The target is a thiol:disulfide interchange protein from Sutterellaceae: MISRRVLLGAAGALTLPVSLTANAAPVAGKDYLVVRPAVPVAAKPVIIHDFFAYTCPHCLAFAPMMDEYIKSLPKDGSVKVIPVPVAWNAQYEIFPRTYFALEALGKFDALHMPFWEWVIKEEHDWKDVEGMNADVTKWFTKNGISESDFTGAVKSFSVVAKSRTAFSTWQSYGVDSTPSVGVAGRWLTAPHLTGTRRATIETIKFLVDLAKKA

The starting binder is a nanobody, numbered sequentially along its chain: EVQLLESGGGEVQPGGSLRLSCAASGFTFRLYNMSWYRQAPGKQREWVSTIFFFGLTQYAESVKGRFTISRDNAKNTLYLQMSSLRAEDTAVYYCATPGEYGAFFRRPEAMAYWGQGTLVTVKP

The two are predicted to dock like this:
């Protein structure tokens, strides 16, 4: 009765191929989700949408790893990363608008990270949206952007339009948490799906490869 | 081992007041958005109020102007000050958080952690 099990136990010395003993491939429905309907994006370059919020502590913690991944991308233009600032409702529109305002004012490289760190690392007790917006504006006036320049950029037609496009994009991907990453309009992954930031990066790499084979 | 422990429930007359507390442990409380939910007998659990880690608050229409959510980050404690209580406020009140990654504060299905609840009874 046990002779087959003894032989299977001895056959347990069968070495699995190295590829089968490596890390398992990301699993649809577990490590990433299929986006339905697909978000219409160009097939080439492969588009990665990087969904984040200035009010998201885990997004700030993820940013260095994402920056490292972006720096590792091929220089041939085959992959393009588009940051998408998220506001979960209209009360927080100042945050995506700040993102685009810093680009419009040419202040992104100098102020993007210090502002993000100020939002997350300093303790705030904003009682209402008006007070929050005033405090954000005050921070920028202390950091080299006049109130009129900041307010003008935040309210400008181009910044408002870009913020609305960002809203439409994260809605279309079905984003329900940040950080999250959309790939090729077809897939969505996040650390809360894969379990870790590193596994999320590996899942992004896997999905980019899938997109290139299509 | 996230723990949320509510207290402060009890019986009260219509128009009365109660203050609920939620003692939190097992996580960095000041970085978490915190919510109150309630469940009346025979009804679905419903969102009551949220306070964001940066201080802003949101309220269900049914409680706006009567309830005040607050937090004390030094004491890792969430509060709900309830006033002008009505019979329809009778429910078990729950402290909850969507956790580190959750974005949807008004859906009970999006909450990662729950307390055990505290009963509030407003007499007819």
């Amino acid at each position: 009765m046990i002779s087959r099990r003894v032989l299977l136990g001895a056959a347990g010395a069968l070495t699995l191929p190295v590829s089968l003993t490596a890390n398992a491939a990301p699993v649809a429905g577990k490590d990433y989700l299929v986006v339905r309907p697909a978000v219409p994006v160009a097939a080439k370059p492969v588009i990665i949408h990087d969904f984040f919020a200035y009010t998201c502590p885990h997004c700030l913690a993820f940013a260095p790893m994402m920056d490292e991944y972006i720096k590792s991308l091929p220089k041939d233009g085959s992959v393009k990363v588009i940051p998408v600032p998220v506001a979960w409702n209209a009360q927080y529109e100042i945050f995506p608008r700040t993102y685009f305002a810093l680009e419009a004012l040419g202040k992104f490289d100098a102020l993007h990270m210090p502002f993000w760190e100020w939002v997350i690392k300093e303790e705030h007790d904003w009682k209402d949206v008006e007070g929050m917006n005033a405090d954000v504006t005050k921070w920028f006036t202390k950091n080299g952007i006049s109130e009129s320049d900041f307010t003008g950029a935040v309210k400008s037609f181009s910044v408002v339009a870009k913020s609305r496009t960002a809203f439409s994009t994260w809605q279309s991907y079905g984003v329900d948490s940040t950080p999250s990453v959309g790939v090729a309009g077809r897939w969505l992954t996040a650390p809360h799906l894969t379990g870790t930031r590193r596994a999320t990066i590996e899942t992004i790499k896997f999905l980019v490869d899938l997109a290139k084979k299509a | 081992e996230v723990q949320l422990l509510e207290s402060g429930g009890g019986e009260v007359q219509p128009g009365g007041s109660l203050r609920l507390s939620c003692a939190a442990s097992g996580f960095t409380f000041r970085l978490y958005n915190m919510s109150w939910y309630r469940q009346a007998p025979g009804k679905q659990r419903e969102w009551v109020s949220t306070i964001f880690f940066f201080g802003l608050t949101q309220y269900a229409e049914s409680v706006k102007g009567r309830f005040t959510i607050s937090r004390d980050n030094a004491k890792n404690t969430l509060y709900l000050q309830m006033s002008s209580l009505r019979a329809e406020d009778t429910a078990v009140y729950y402290c909850a958080t969507p956790g580190e990654y959750g974005a949807f504060f008004r859906r009970p299905e999006a909450m990662a952690y729950w307390g055990q609840g505290t009963l509030v009874t407003v007499k007819p």

No experiments stand behind these structures and binding outcomes; all are predictions.

Problem: True or false: relative to the starting nanobody, A103R in CDR3 is predicted to favor binding?

Solution: True, and this variant becomes the reference, the design to build on and compare against. Ala103 rests on target Trp88, whereas arginine forms a salt bridge with target Asp176, hydrogen-bonds to its backbone and touches Ser177. Pairing opposite charges may help, though binder Arg30 also gains a hydrogen bond to the backbone of target Lys121.

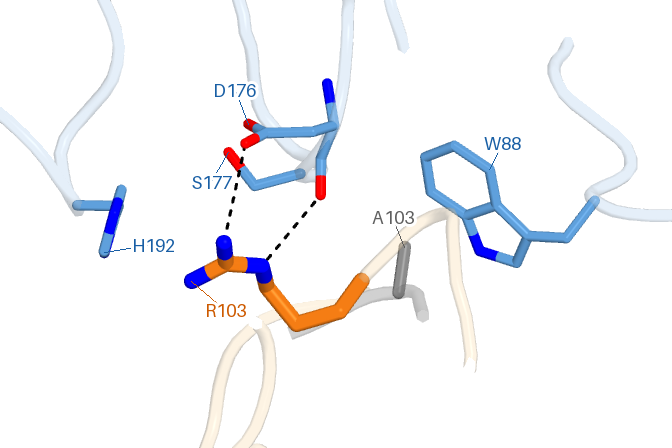
A103R near target Trp88, Asp176 and Ser177, with the old side chain gray, the new one orange and the target's residues blue. In every panel, a dashed line is a polar contact in that particular model; the text follows the consensus of the predictions, so the two can differ.

Problem: Is the R103S/F104G version expected to be a better binder than the reference?

Solution: No, they're about on par, so the reference stays. These CDR3 mutations give up bonds to target Asp176 and packing on Trp88. In exchange, Ser103 meets target Cys56 and pairs backbones with Thr178, which may offset the loss.

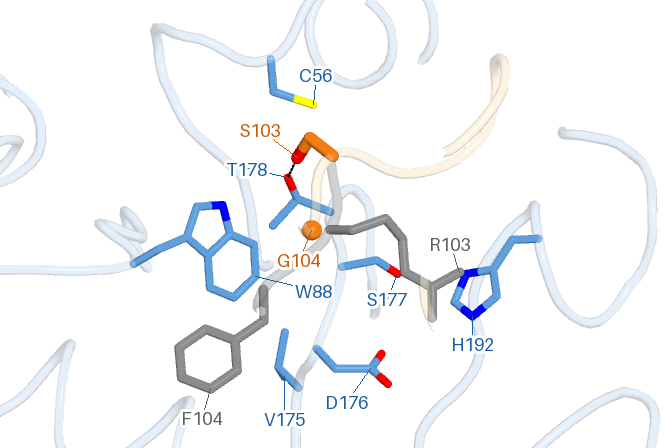
R103S/F104G with target Cys56, Trp88, Asp176 and Thr178.

Problem: What does F54L/F104W do to the modelled interaction?

Solution: It loosens it greatly. In the reference, CDR2's Phe54 nestles among target Thr55, Tyr92, His124 and Trp126, while CDR3's Phe104 lies against target Trp88. The variant cannot be placed reliably, so contacts don't explain the drop, and this trial cannot separate the two mutations.

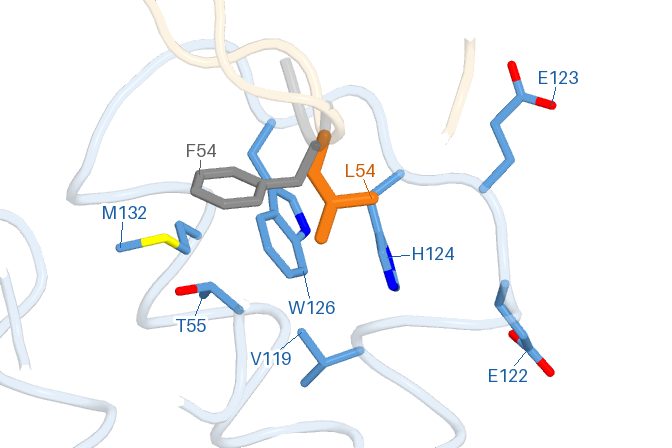
F54L, overlaid on the reference pose, near target Thr55, His124 and Trp126.

Problem: Should we worry that R30E might wreck binding?

Solution: Yes, binding is predicted to worsen sharply. Arg30 in CDR1 donates hydrogen bonds to the backbone of target Ile120 and Lys121. Glutamate cannot do that, and it would bring negative charge near target Glu122 and Glu123, which may be why no dependable binding pose emerges.

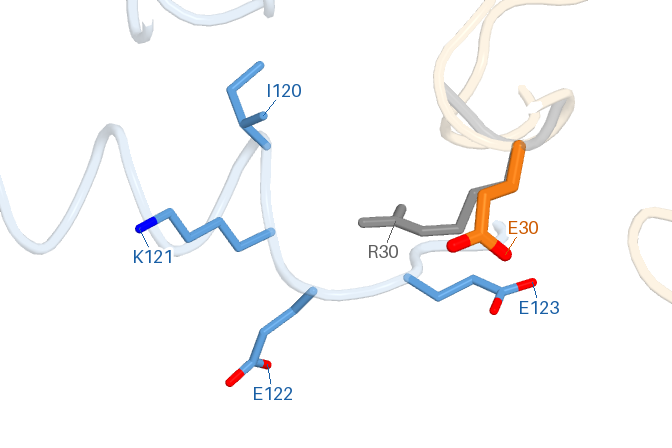
R30E, overlaid on the reference pose, beside target Ile120 through Glu123.

Problem: Would R30H/Q58L be a gain or a loss for predicted binding?

Solution: A large loss, with the nanobody's placement left uncertain. Histidine may be too short to reach the target backbone as Arg30 does, and leucine cannot make the hydrogen bonds that CDR2's Gln58 forms with target Gln91 and Tyr92. Either mutation could be responsible.

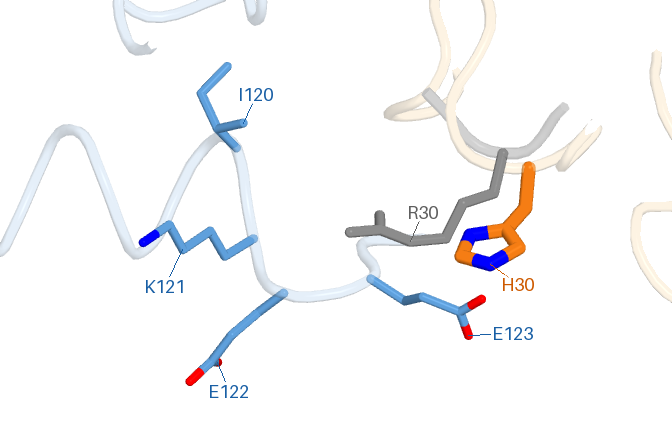
R30H beside target Ile120, Lys121, Glu122 and Glu123.

Problem: True or false: Q58E/F105Y is predicted to favor binding over the reference?

Solution: True, by a wide margin, and both mutations join the reference. Glu58 keeps the hydrogen bonds to target Gln91 and Tyr92 and adds packing on that tyrosine. In CDR3, Phe105 has no lasting contact, while Tyr105 grazes target Trp88, Asn89 and Tyr92. A charged acceptor might strengthen the bonds at position 58, but neither mutation can claim the credit alone.

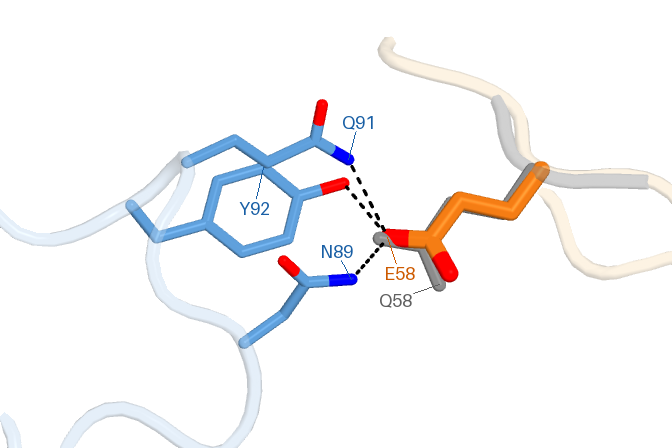
Q58E with target Asn89, Gln91 and Tyr92.

Problem: Does R30D/Y101T make a better predicted binder than the reference?

Solution: No, a much poorer one. Asp30 loses arginine's hold on the backbone of target Ile120 and Lys121. In CDR3, Tyr101's packing against target His58, Pro191 and His192 gives way to a backbone hydrogen bond between Thr101 and that histidine. Both shorter side chains surrender contacts, so both may contribute.

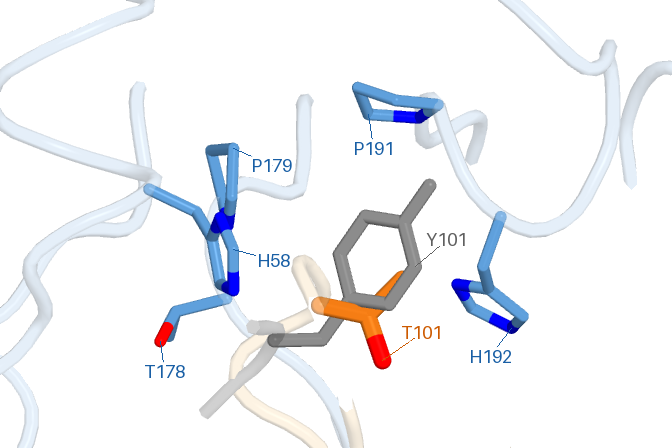
Y101T near target His58, Pro191 and His192.

Problem: How does R103D change the computed interaction?

Solution: It loosens it. Asp103 finds target Cys56 and Trp88 and hydrogen-bonds to Thr178, but the salt bridge to target Asp176 is gone. Since the earlier serine variant loses that bridge at no clear cost, the likelier trouble is placing a negative charge near another.

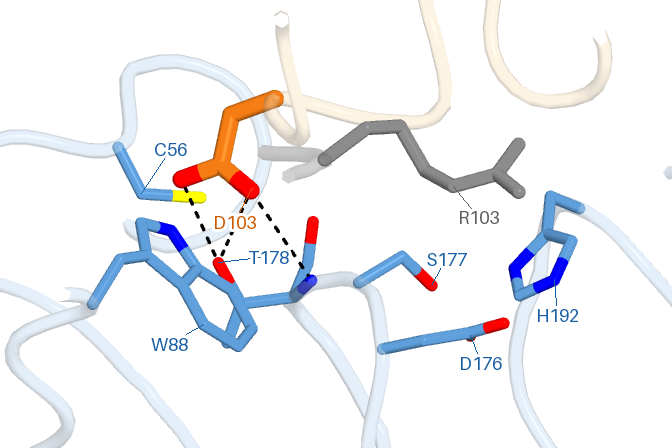
R103D with target Cys56, Trp88, Asp176 and Thr178.

Problem: Is F54N any cause for concern?

Solution: Yes, predicted binding falls steeply. Asn54 preserves the backbone hydrogen bond and packing with target Trp126 but lacks phenylalanine's contacts with target Thr55 and Tyr92. A small polar amide seems a poor filler for this largely aromatic pocket.

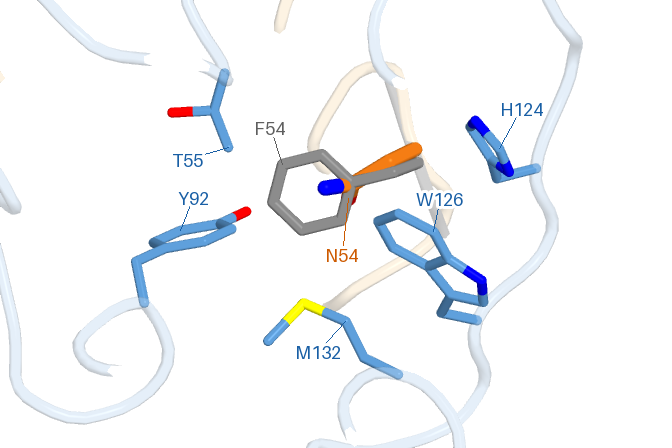
F54N among target Thr55, Tyr92 and Trp126.

Problem: Is F54S a predicted gain or loss?

Solution: A heavy loss. No trustworthy pose is available to inspect, but serine presumably offers too little nonpolar surface to span target Thr55, Tyr92 and Trp126 as the phenyl ring does.

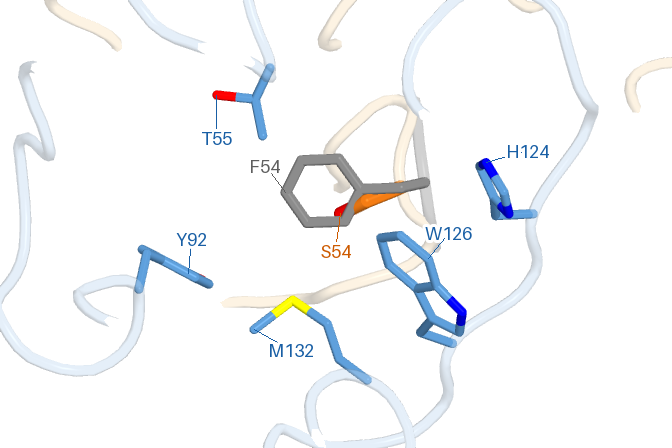
F54S, overlaid on the reference pose, among target Thr55, Tyr92 and Trp126.

Problem: True or false: E100G in CDR3 is expected to favor binding?

Solution: True, and it is carried into the reference. Glu100 leans on target His58, which Gly100 only brushes. The bigger change is next door, where binder Tyr101 leaves target His58, Pro191 and His192 for Ala53, Thr55, Cys56 and Trp88. Binder Leu31 and Phe53 also pick up target Pro57. Glycine's flexibility plausibly lets the loop settle into a better fit.

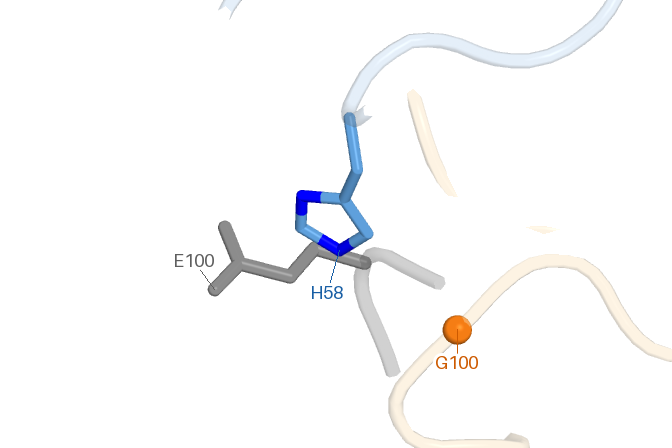
E100G beside target His58.

Problem: Is the G99R/Y105N version predicted to outdo the reference?

Solution: No, it's far poorer. Gly99 makes a backbone hydrogen bond to target His58, whereas Arg99 merely skims target His192. Asn105 loses tyrosine's faint touch on target Asn89, and binder Arg103 loses its salt bridge. Bulk at position 99 may distort CDR3, though the trial doesn't isolate it.

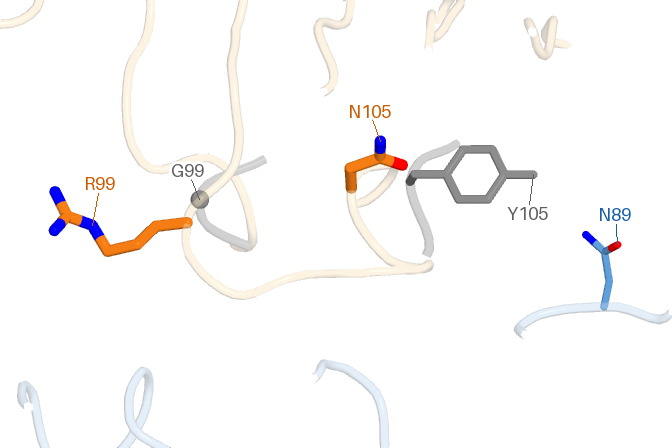
G99R/Y105N with target Asn89.

Problem: What does Y101L do to the predicted interaction?

Solution: It weakens it. Tyr101 sits against target Ala53, Thr55, Cys56 and Trp88, hydrogen-bonds to Thr55 and pairs backbones with Thr178. Leucine makes only glancing contact with target Asp176 through Thr178. The site appears to reward a broad ring with a polar tip, and leucine has neither.

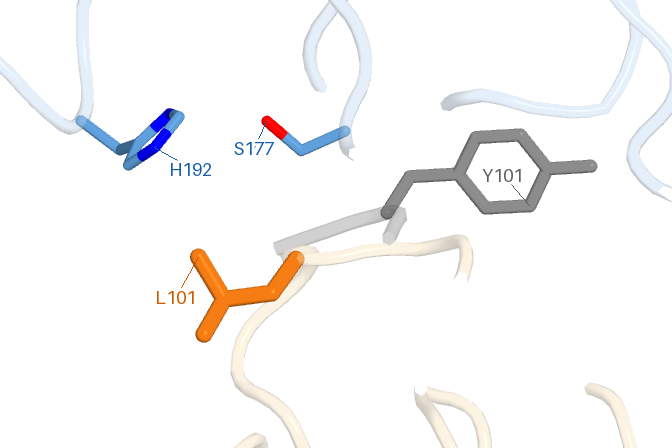
Y101L, with the reference binder overlaid on the new pose, near target Ser177 and His192.

Problem: Should L56F make us nervous about binding?

Solution: Yes, binding is expected to decline. In CDR2, Phe56 retains leucine's packing on target Tyr92, Trp126, Asp128, Val129 and Met132 and even adds Gln91. Yet its backbone bond to target Trp126 disappears, along with binder Glu58's hydrogen bonds and binder Phe52's contact with target Tyr92. The larger ring probably crowds its neighbors.

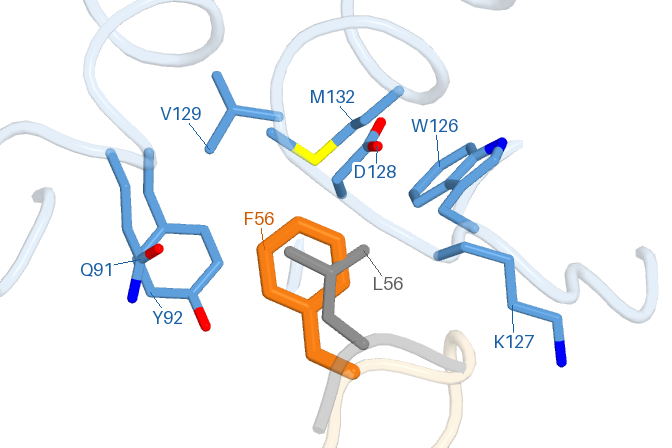
L56F among target Gln91, Tyr92, Trp126, Val129 and Met132.

Problem: Would F54G/R103A be a gain or a loss in the modelled complex?

Solution: A major loss. Both positions keep their backbone hydrogen bonds, but Gly54 has nothing to pack against target Thr55, Tyr92 and Trp126, and Ala103 forfeits target Trp170 and the Asp176 salt bridge. The backbone bonds apparently cannot make up for trimming both side chains.

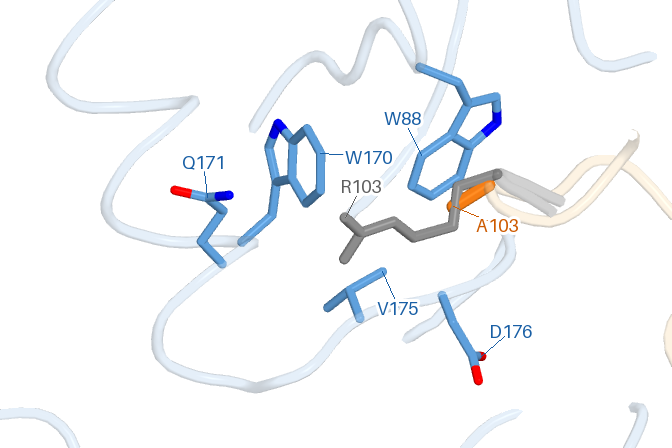
R103A near target Trp88, Trp170 and Asp176.

Problem: True or false: R103S alone is predicted to favor binding?

Solution: False; predicted binding is about the same, and arginine stays. Serine only grazes target Trp88, Asp176 and Ser177, with no salt bridge. Meanwhile binder Gly100 pairs backbones with target His58, and binder Tyr101 gains target His58 and His192. The loop seems able to compensate, making the bridge dispensable.

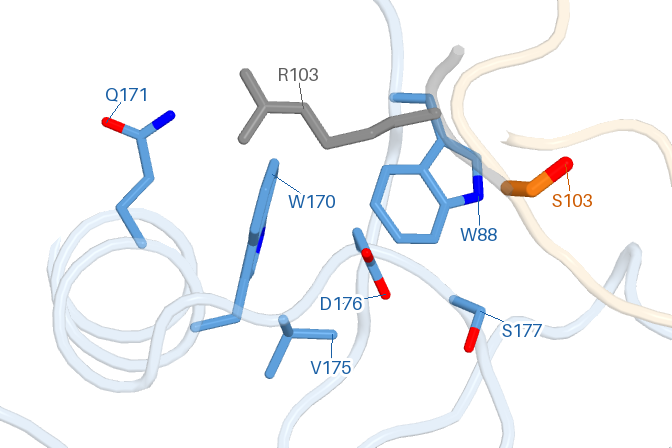
R103S near target Trp88, Trp170, Asp176 and Ser177.

Problem: Does F54L/F104G give a better computed binder than the reference?

Solution: No, they're roughly level, and the reference is unchanged. Leu54 keeps phenylalanine's contacts and adds target Val119 and His124, while Gly104 lets go of target Asp176. A sizable nonpolar side chain thus seems sufficient at position 54. That casts suspicion on tryptophan in the F54L/F104W trial, although the reference there is different.

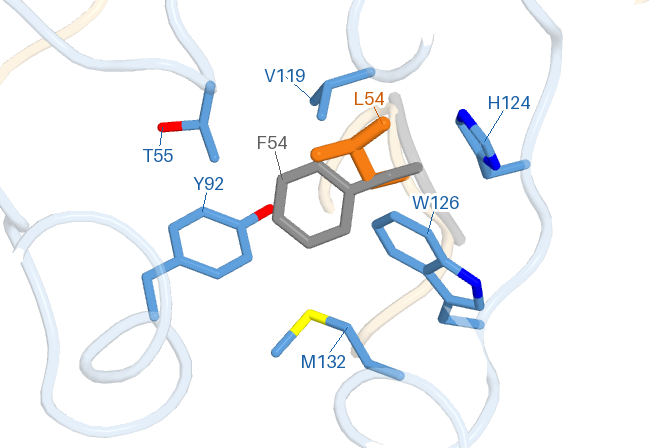
F54L among target Thr55, Tyr92, Val119, His124 and Trp126.

Problem: What effect does F54E have on the modelled interaction?

Solution: It loosens it. Glu54 still contacts target Tyr92 and Trp126 but loses Thr55. It gains a hydrogen bond to target Tyr92 as binder Glu58 loses its own. Burying a charge is probably costly, though glutamate's longer chain may preserve packing that asparagine and serine cannot.

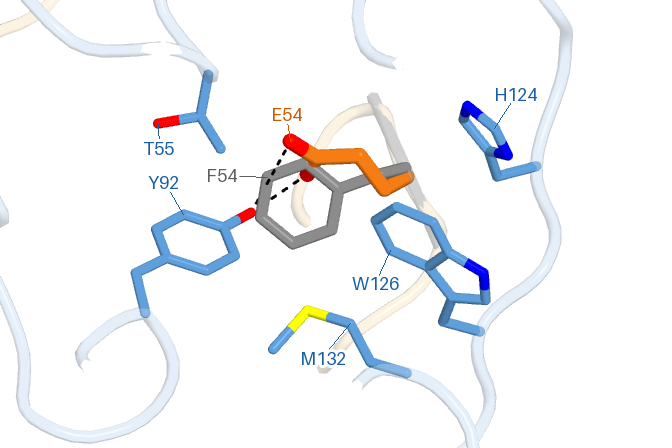
F54E among target Thr55, Tyr92 and Trp126.

The best design overall carries Q58E/E100G/A103R/F105Y and is predicted to bind far better than the start, with a confidently modelled interface: EVQLLESGGGEVQPGGSLRLSCAASGFTFRLYNMSWYRQAPGKQREWVSTIFFFGLTEYAESVKGRFTISRDNAKNTLYLQMSSLRAEDTAVYYCATPGGYGRFYRRPEAMAYWGQGTLVTVKP

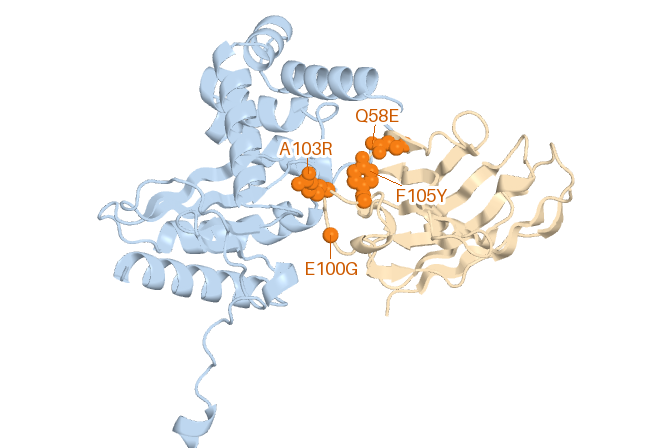
The whole final complex, with the target pale blue, the binder pale orange and side chains that differ from the start as orange spheres.

The predictions favor a nonpolar CDR2 against target Tyr92 and Trp126. Binder position 54 wants a large hydrophobic side chain, with phenylalanine retained and leucine tolerated alongside F104G, while position 56 prefers leucine to phenylalanine. Both positions pair backbones with target Trp126, and binder Phe52, Phe53 and Leu31 extend the patch across target Tyr92, Thr55, Pro57 and Ile120.

Around that patch, they favor polar anchors: Arg30 donating hydrogen bonds to the backbone of target Ile120 and Lys121, and Glu58, tested only together with Tyr105, bonding to target Gln91 and Tyr92. CDR3 does best with glycines at 99 and 100 and with Tyr101 tucked against target Thr55, Cys56 and Trp88. Arginine or serine serves at 103, and the ring at 104 appears optional.

The things to avoid in the binder are small or polar residues at 54, negative charge at 30 or 103, extra bulk at 56 and loss of the tyrosine at 101. Larger side chains at 99 and 104 also look risky for predicted binding, though that evidence comes only from paired mutations.